Engineer: The target is PaaI, a bacterial hydroxyphenylacetyl-CoA thioesterase. The site mixes acidic and small polar side chains on strands with greasy ones beside a helix. How does a nanobody satisfy both?

The target sequence: MNSPEELAQAVVKKMYDNDPFSQWLGIEVSGVAPHKATCTMEVRKEMLNGFGVTHGGIAYSLADSAFAFASNTVGQVSVSIDNSISYPAPVRPGDTLTASAELRSAANRVATYDVNVINQDNTVVALFRGTVYRTKKQHFPESN

The starting nanobody: EVQLVESGGGLVQAGGSLRLSCVASGITLDSRTQAWYRQPPGNERDWVATILGDNTQYADSVKGRFTVSRDNAKNTLYLQMNSLEPEDTATYYCWDGRHFIWGQGTLVTVSS

Modelled complex:
């Protein structure tokens, strides 16, 4: 029987391998554990508008991917139903961003995760909270 | 077989240094993301450092004391740990983001 850590790794790998949007953005998974996922990316020049301001969707997309991965680590297919984000500090071209998602609370069908997004200087650039609905489906109906 | 094997742990006095190695076999460590994590006794696994291409990032608790690096010729990820403190006591794990695997861990004990 697989450990909770092995299941978490397998789920996130399956999700990531089938996630061309995260791959296209250059999002990479830097750590996985039950109820946790850490993702990193580099902010590229084309992610900015003409005023040099990073599109808010960049940090959001990184946080959302980390959230999606973390929330599915226990094997149940779980889908986003709500999230919010704030941007306490700017994101600039050349930044390396790291999003760390962790469980905050869980009920039978609903679970809430927080995601902190930091840059290379450990400055918080985004704070994200998301809620998933836990479906009856399993990513691996029978685990190795 | 694909695996990551950490080594270099042991008992060290506070203020000392250790260099951890994570050797990959069955795969090549190259330009993607690798990370070091640690699990203090009785606690959850905590992030320590990440290397993405040539860029590095560190948890605040280790910044300035620890350095992550990769030697592609030796297929090895390193963690240089300086100015060790008792709170650095933990089992240290490496992570490879291309293959989504952890190593088995190496124990570091820092005595006061």
């Amino acid at each position: 029987m697989n450990s909770p850590e092995e299941l978490a790794q397998a789920v996130v790998k399956k999700m990531y391998d089938n996630d061309p949007f995260s791959q296209w953005l250059g999002i990479e998974v830097s750590g996985v554990a039950p109820h946790k996922a850490t993702c990193t990316m580099e902010v590229r020049k084309e992610m900015l508008n003409g005023f040099g301001v990073t599109h808010g969707g960049i940090a959001y997309s990184l946080a959302d991917s980390a959230f999606a991965f973390a929330s599915n680590t226990v094997g149940q297919v779980s889908v986003s139903i709500d999230n919010s984000i704030s941007y306490p500090a700017p994101v600039r071209p050349g930044d390396t961003l790291t999003a760390s998602a962790e469980l905050r609370s869980a009920a039978n069908r609903v679970a809430t995760y927080d995601v902190n997004v930091i840059n290379q200087d450990n400055t918080v650039v985004a704070l994200f909270r998301g809620t998933v609905y836990r479906t009856k489906k399993q990513h691996f109906p029978e685990s190795n | 077989e694909v695996q990551l094997v950490e080594s270099g742990g042991g008992l060290v006095q506070a203020g000392g240094s250790l260099r951890l190695s994570c050797v990959a076999s069955g795969i090549t460590l190259d330009s993607r993301t690798q990370a070091w994590y640690r699990q203090p006794p009785g606690n959850e696994r905590d992030w320590v450092a990440t290397i993405l291409g040539d860029n590095t990032q560190y948890a605040d608790s280790v910044k300035g004391r620890f350095t992550v690096s990769r030697d592609n010729a030796k297929n090895t990820l390193y963690l240089q740990m300086n100015s060790l403190e008792p709170e650095d006591t933990a089992t240290y794990y490496c992570w490879d983001g291309r293959h989504f695997i952890w190593g088995q861990g190496t124990l570091v004990t820092v005595s006061s």

Analyst: Initially, the binder's Arg32 and Glu44 form salt bridges with the target's Glu28 and Lys36, while its Leu52, Trp95 and Phe100 supply nonpolar contact. Numbering runs sequentially along each chain, not by an antibody scheme. All structures and outcomes here are computed, and none is backed by measurement.

Engineer: What does Q57N do in the binder's CDR2?

Analyst: It ranks lower. Gln57 hydrogen-bonds to the target's Thr98 and Asn119 backbone and rests against Gln120. Asparagine may be too short for those bonds, but the mutant has no reliable placement to show that.

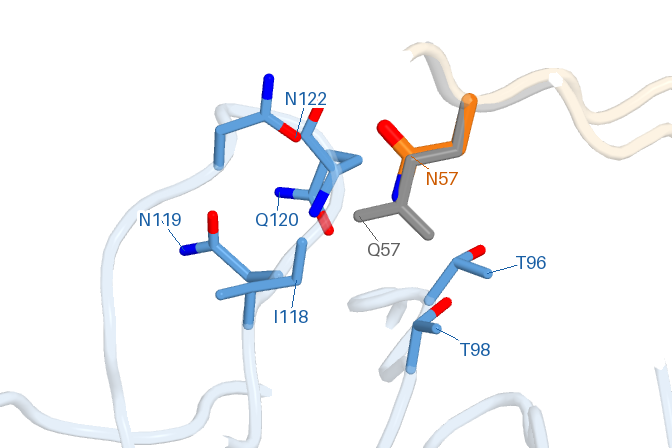
Q57N overlaid on the earlier pose near the target's Thr98, Asn119 and Gln120, with the old side chain gray, the new orange and target residues blue. In every panel, a dashed line is a polar contact in that particular model; the text follows the consensus of the predictions, so the two can differ.

Engineer: And T33V, in CDR1?

Analyst: A large predicted gain, making it the running best. Thr33 lies against the target's Glu28 and Ser30; valine keeps both and adds Thr40. Swapping a hydroxyl for a methyl probably suits a snug spot where threonine has no hydrogen bond to the target. The binder's Phe100 also gains a backbone hydrogen bond to the target's Gln9.

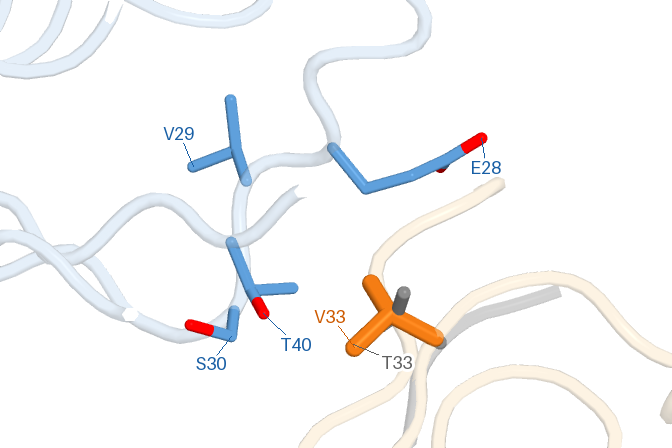
T33V beside the target's Glu28, Ser30 and Thr40.

Engineer: How about R32V, V33F and I101V?

Analyst: Predicted binding is much weaker. Valine cannot keep Arg32's salt bridge to the target's Glu28, and phenylalanine may crowd Val33's spot. Ile101, in CDR3, only grazes the target's Gln9. With no dependable model of the complex, the blame stays shared.

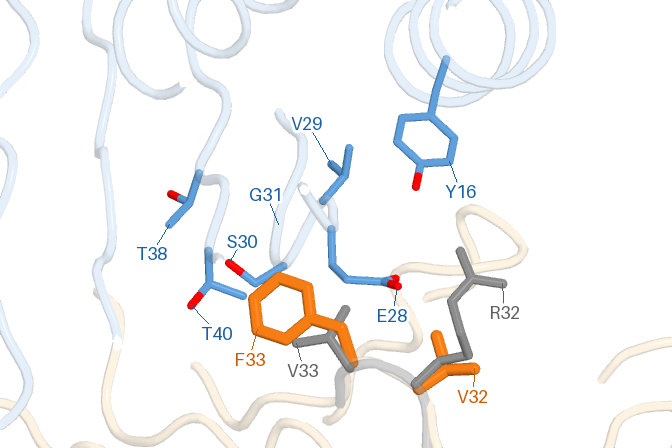
V33F and R32V, superposed near the target's Glu28, Ser30 and Thr40.

Engineer: What about V33L, L52V and F100Y?

Analyst: That mutant ranks far lower and has no trustworthy orientation. CDR2's Leu52 covers the target's Glu28, Thr40 and Met41, and CDR3's Phe100 nestles among its Val12, Lys13, Tyr16, Val29 and Val32. Shortening the first, adding a hydroxyl to the second or lengthening Val33 could each spoil the fit.

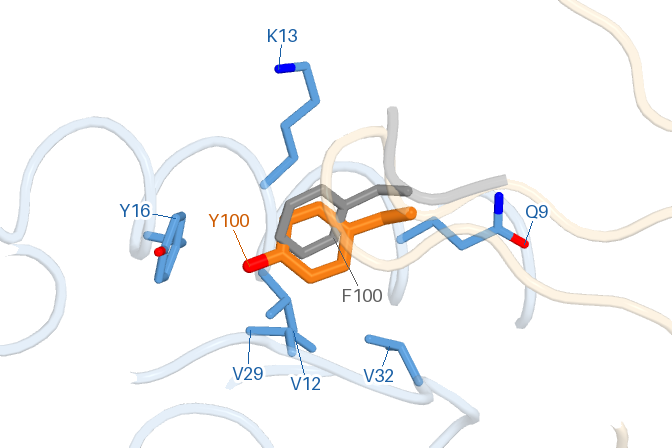
F100Y, overlaid among the target's Val12, Lys13, Tyr16 and Val29.

Engineer: Suppose we take R32K, L52F and G97N.

Analyst: They bring a large predicted loss, with placement uncertain. Lysine keeps Arg32's charge but may meet the target's Glu28 less well. Phenylalanine is bulkier than Leu52, and asparagine adds a side chain where CDR3's Gly97 skims the target's Val29.

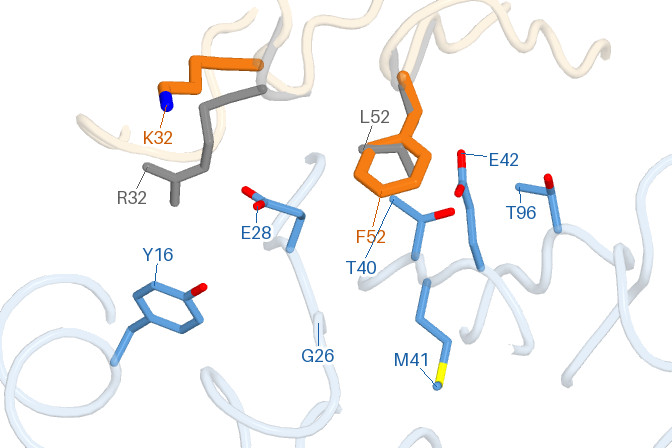
L52F and R32K, superposed near the target's Glu28, Thr40 and Met41.

Engineer: And V33Y with A35Q and F100E?

Analyst: These are predicted to weaken binding greatly. No clear arrangement emerges, but the binder's Val33 and Ala35 both grow beside the target's Ser30, and glutamate puts a charge into Phe100's largely nonpolar surroundings.

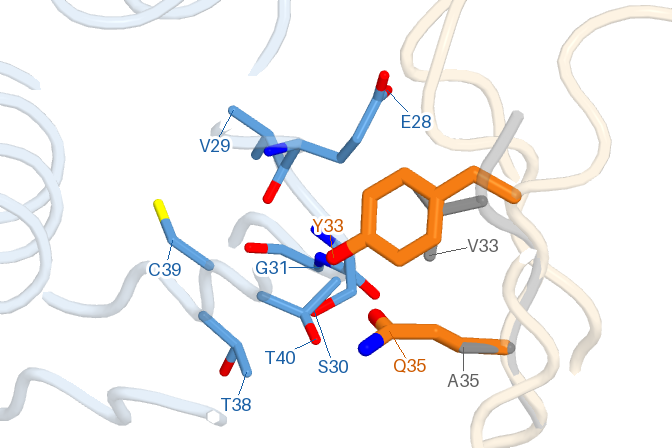
V33Y and A35Q, overlaid near the target's Ser30 and Thr40.

Engineer: What happens with Q57D alone?

Analyst: It ranks far lower, without a credible bound position. Aspartate is shorter than Gln57, charged and unable to donate a side-chain hydrogen bond, so it plausibly suits the target's Thr98 and Asn119 backbone poorly.

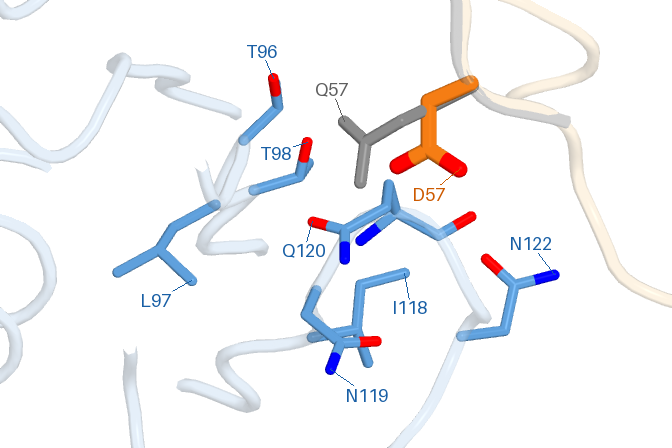
Q57D, superposed near the target's Thr98, Asn119 and Gln120.

Engineer: How do G53R, Q57N and A59V fare, all in CDR2?

Analyst: Predicted binding is stronger, and this becomes the running best. Gly53 has no lasting contact, whereas arginine forms a salt bridge with the target's Glu42, which the binder's Leu52 now touches too. Asn57 loses glutamine's hydrogen bonds but stays against the target's Gln120, and Val59, like alanine, just brushes its Asn122. Since Q57N alone ranks lower in the starting design, the bridge is the likeliest cause, though it is not isolated.

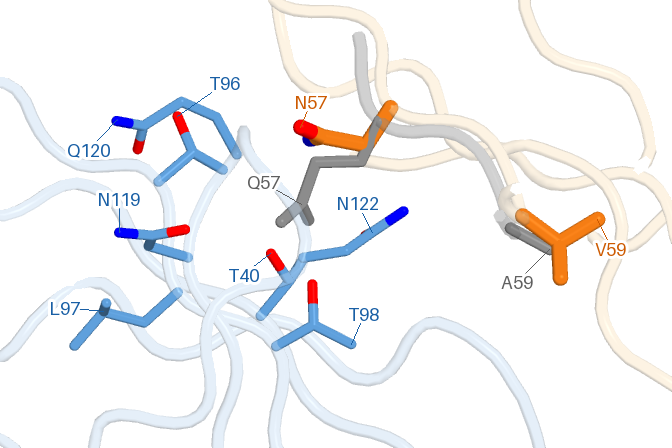
Q57N and A59V near the target's Thr98, Gln120 and Asn122.

Engineer: From there, what about R32H, R53K and F100T?

Analyst: The predicted loss is large, and the docking is unresolved. Both arginines that pair with the target's Glu28 and Glu42 change, one to mostly neutral histidine. Threonine also offers its Val12 and Tyr16 much less surface than Phe100 does.

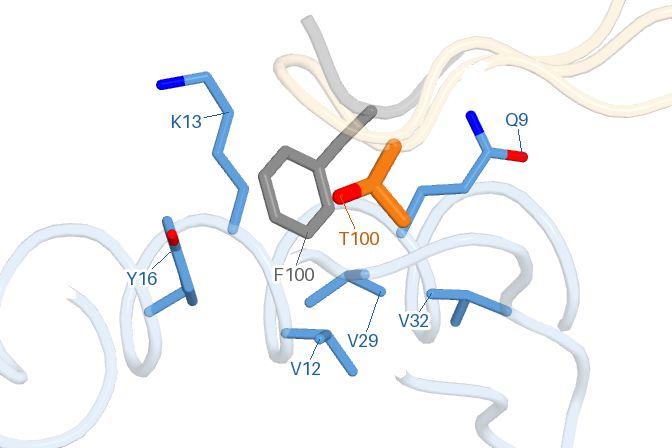
F100T, overlaid near the target's Val12, Tyr16 and Val29.

Engineer: And V33I, A35S and Y58V?

Analyst: The mutant ranks lower. Ile33 keeps valine's partners, and CDR2's Val58 keeps tyrosine's backbone hydrogen bond to the target's Asn122. Ser35 bonds to the target's Ser30 backbone, which alanine scarcely meets. The binder's Tyr37 and Asn57 even add hydrogen bonds to the target's Thr38 and Asn122, so the contacts don't explain the loss.

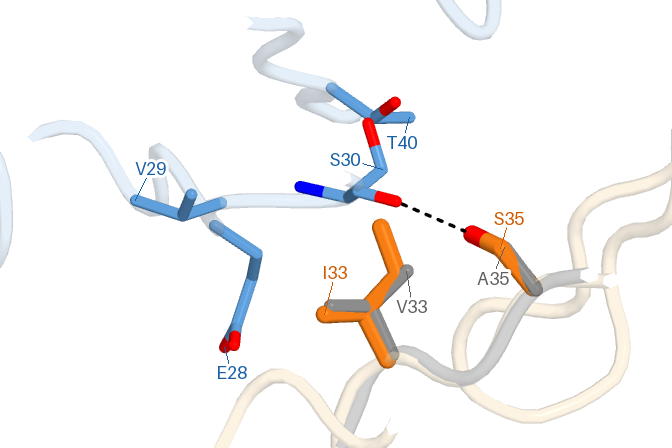
V33I and A35S beside the target's Glu28, Ser30 and Thr40.

Engineer: What do S31D, N57T and R98K give?

Analyst: A predicted gain, and all are carried into the running best. Thr57 retains asparagine's contact with the target's Gln120 and adds its Thr96, perhaps through the branched side chain's methyl. Binder positions 31 and 98 make no persistent contact before or after, though their shift toward negative charge or their effect on loop shape could matter.

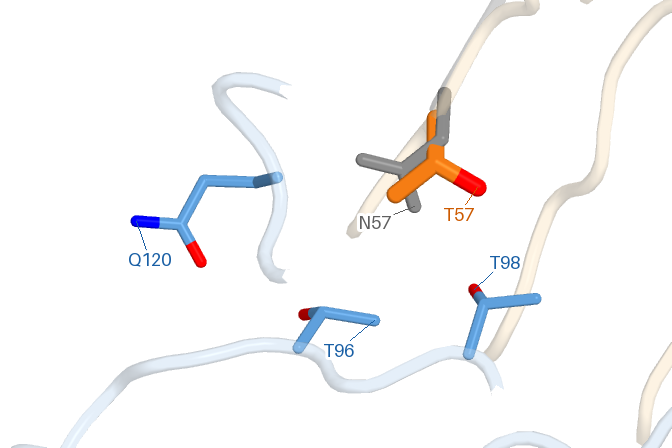
N57T beside the target's Thr96 and Gln120.

Engineer: How about R53S, Y58I and F100M?

Analyst: Predicted binding is far weaker, with no settled geometry. Serine gives up the salt bridge to the target's Glu42, and flexible methionine may fit against its Val12 and Tyr16 less well than a flat ring. Tyr58 bonds through its backbone, so isoleucine's effect is unclear.

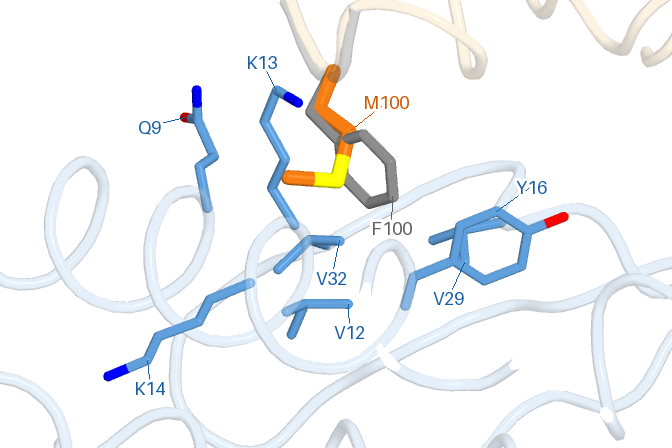
F100M, superposed among the target's Val12, Lys13 and Tyr16.

Engineer: And Y58M, G97S and F100E?

Analyst: They rank far lower and cannot be placed reliably. Glutamate again replaces the ring beside the target's valines, a probable cost. Serine could also restrict CDR3 at Gly97, near the target's Val29, while methionine could in principle keep Tyr58's backbone bond.

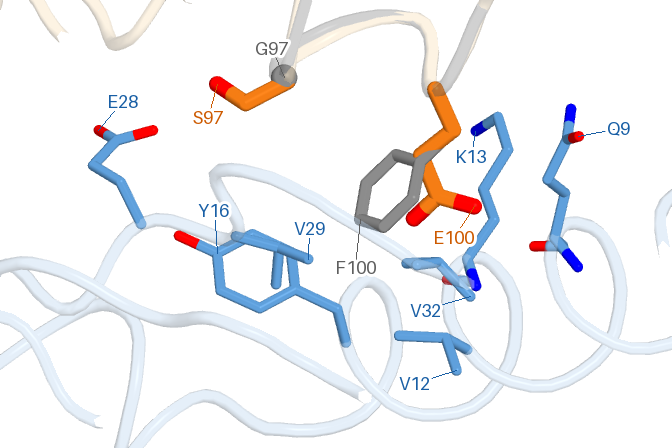
F100E and G97S, overlaid near the target's Val12, Tyr16 and Val29.

Engineer: What about R53P, Y58R and V59L?

Analyst: A large predicted loss follows, and the model is inconclusive about position. Proline removes the charge that pairs with the target's Glu42 and may distort CDR2. The other replacements add charge and bulk where the binder's Tyr58 and Val59 meet the target's Asn122.

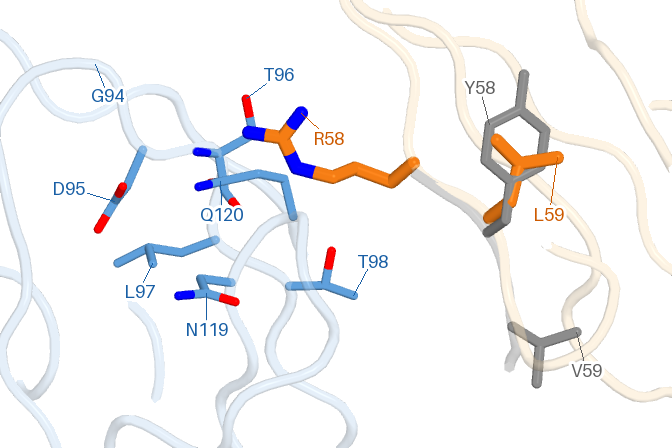
Y58R and V59L, superposed near the target's Thr96, Thr98 and Gln120.

Engineer: Take L52S, F100I and I101L.

Analyst: Those are predicted to weaken binding sharply, leaving no convincing complex. Serine is unlikely to span the target's Glu28, Thr40, Met41 and Glu42 as Leu52 does, and isoleucine lacks Phe100's broad face. Ile101 has little contact to lose.

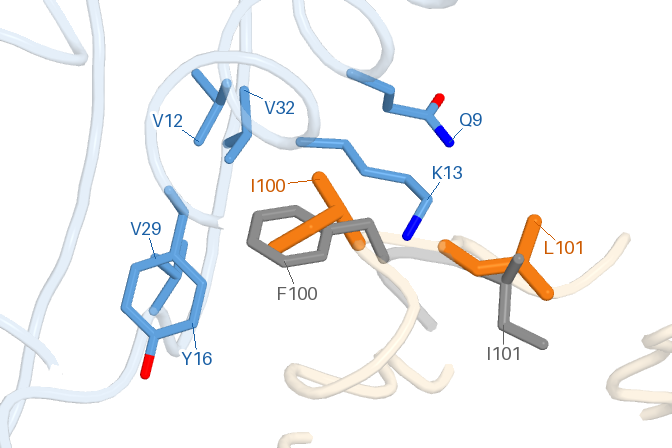
F100I and I101L near the target's Gln9, Val12 and Tyr16.

Engineer: And T50S, L52H and T57A?

Analyst: The mutant ranks far lower, its orientation in doubt. Histidine puts a polar ring in Leu52's place, and alanine trims the side chain touching the target's Thr96 and Gln120. CDR2's Thr50 has only glancing contact with the target's Ser30 and Thr40.

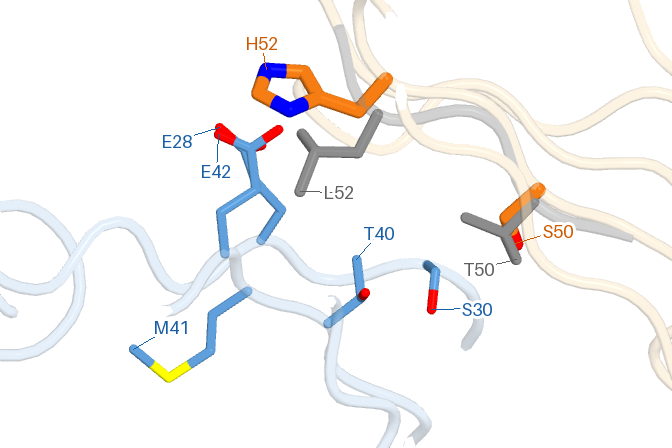
L52H and T50S, overlaid near the target's Ser30, Thr40 and Glu42.

Engineer: Which design comes out best overall?

Analyst: The one carrying S31D, T33V, G53R, Q57T, A59V and R98K relative to the start. It ranks far higher, with a confidently predicted interface.

Its sequence: EVQLVESGGGLVQAGGSLRLSCVASGITLDDRVQAWYRQPPGNERDWVATILRDNTTYVDSVKGRFTVSRDNAKNTLYLQMNSLEPEDTATYYCWDGKHFIWGQGTLVTVSS

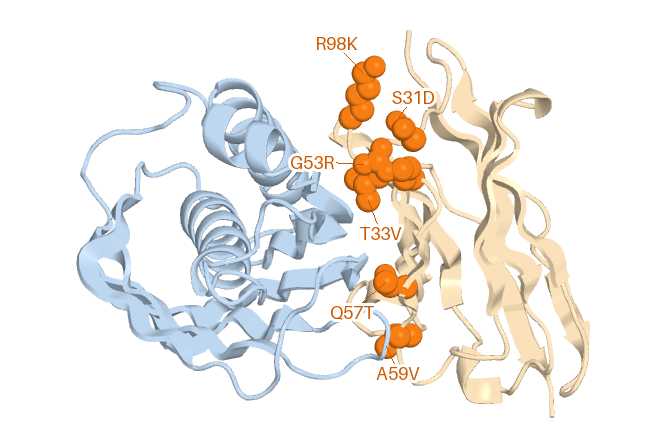
The whole final complex, target pale blue and binder pale orange, with side chains that differ from the start as orange spheres.

Engineer: So what does this target want from a binder?

Analyst: The predictions favor a compact nonpolar side chain at binder position 33, against the target's Glu28, Ser30 and Thr40; valine is the only gain traced to a single replacement. They favor arginines at 32 and 53 for the target's Glu28 and Glu42, leucine at 52 between those acids, and phenylalanine at 100 on the patch around its Val12 and Tyr16. Every mutant replacing one of those residues ranks far lower, though always with other changes present.

At binder position 57, neutral threonine fits beside the target's Thr96 and Gln120. The binder's Tyr37 and Trp95 cover the strand around the target's Ser30, its Glu44 pairs with Lys36, and its Asp60 bonds to Asn122; these are never varied. The predictions argue against aspartate at 57 and, less directly, against bulk at 33, losing either salt-bridging arginine or giving up the phenyl ring at 100. Extra hydrogen bonds alone do not guarantee a predicted gain.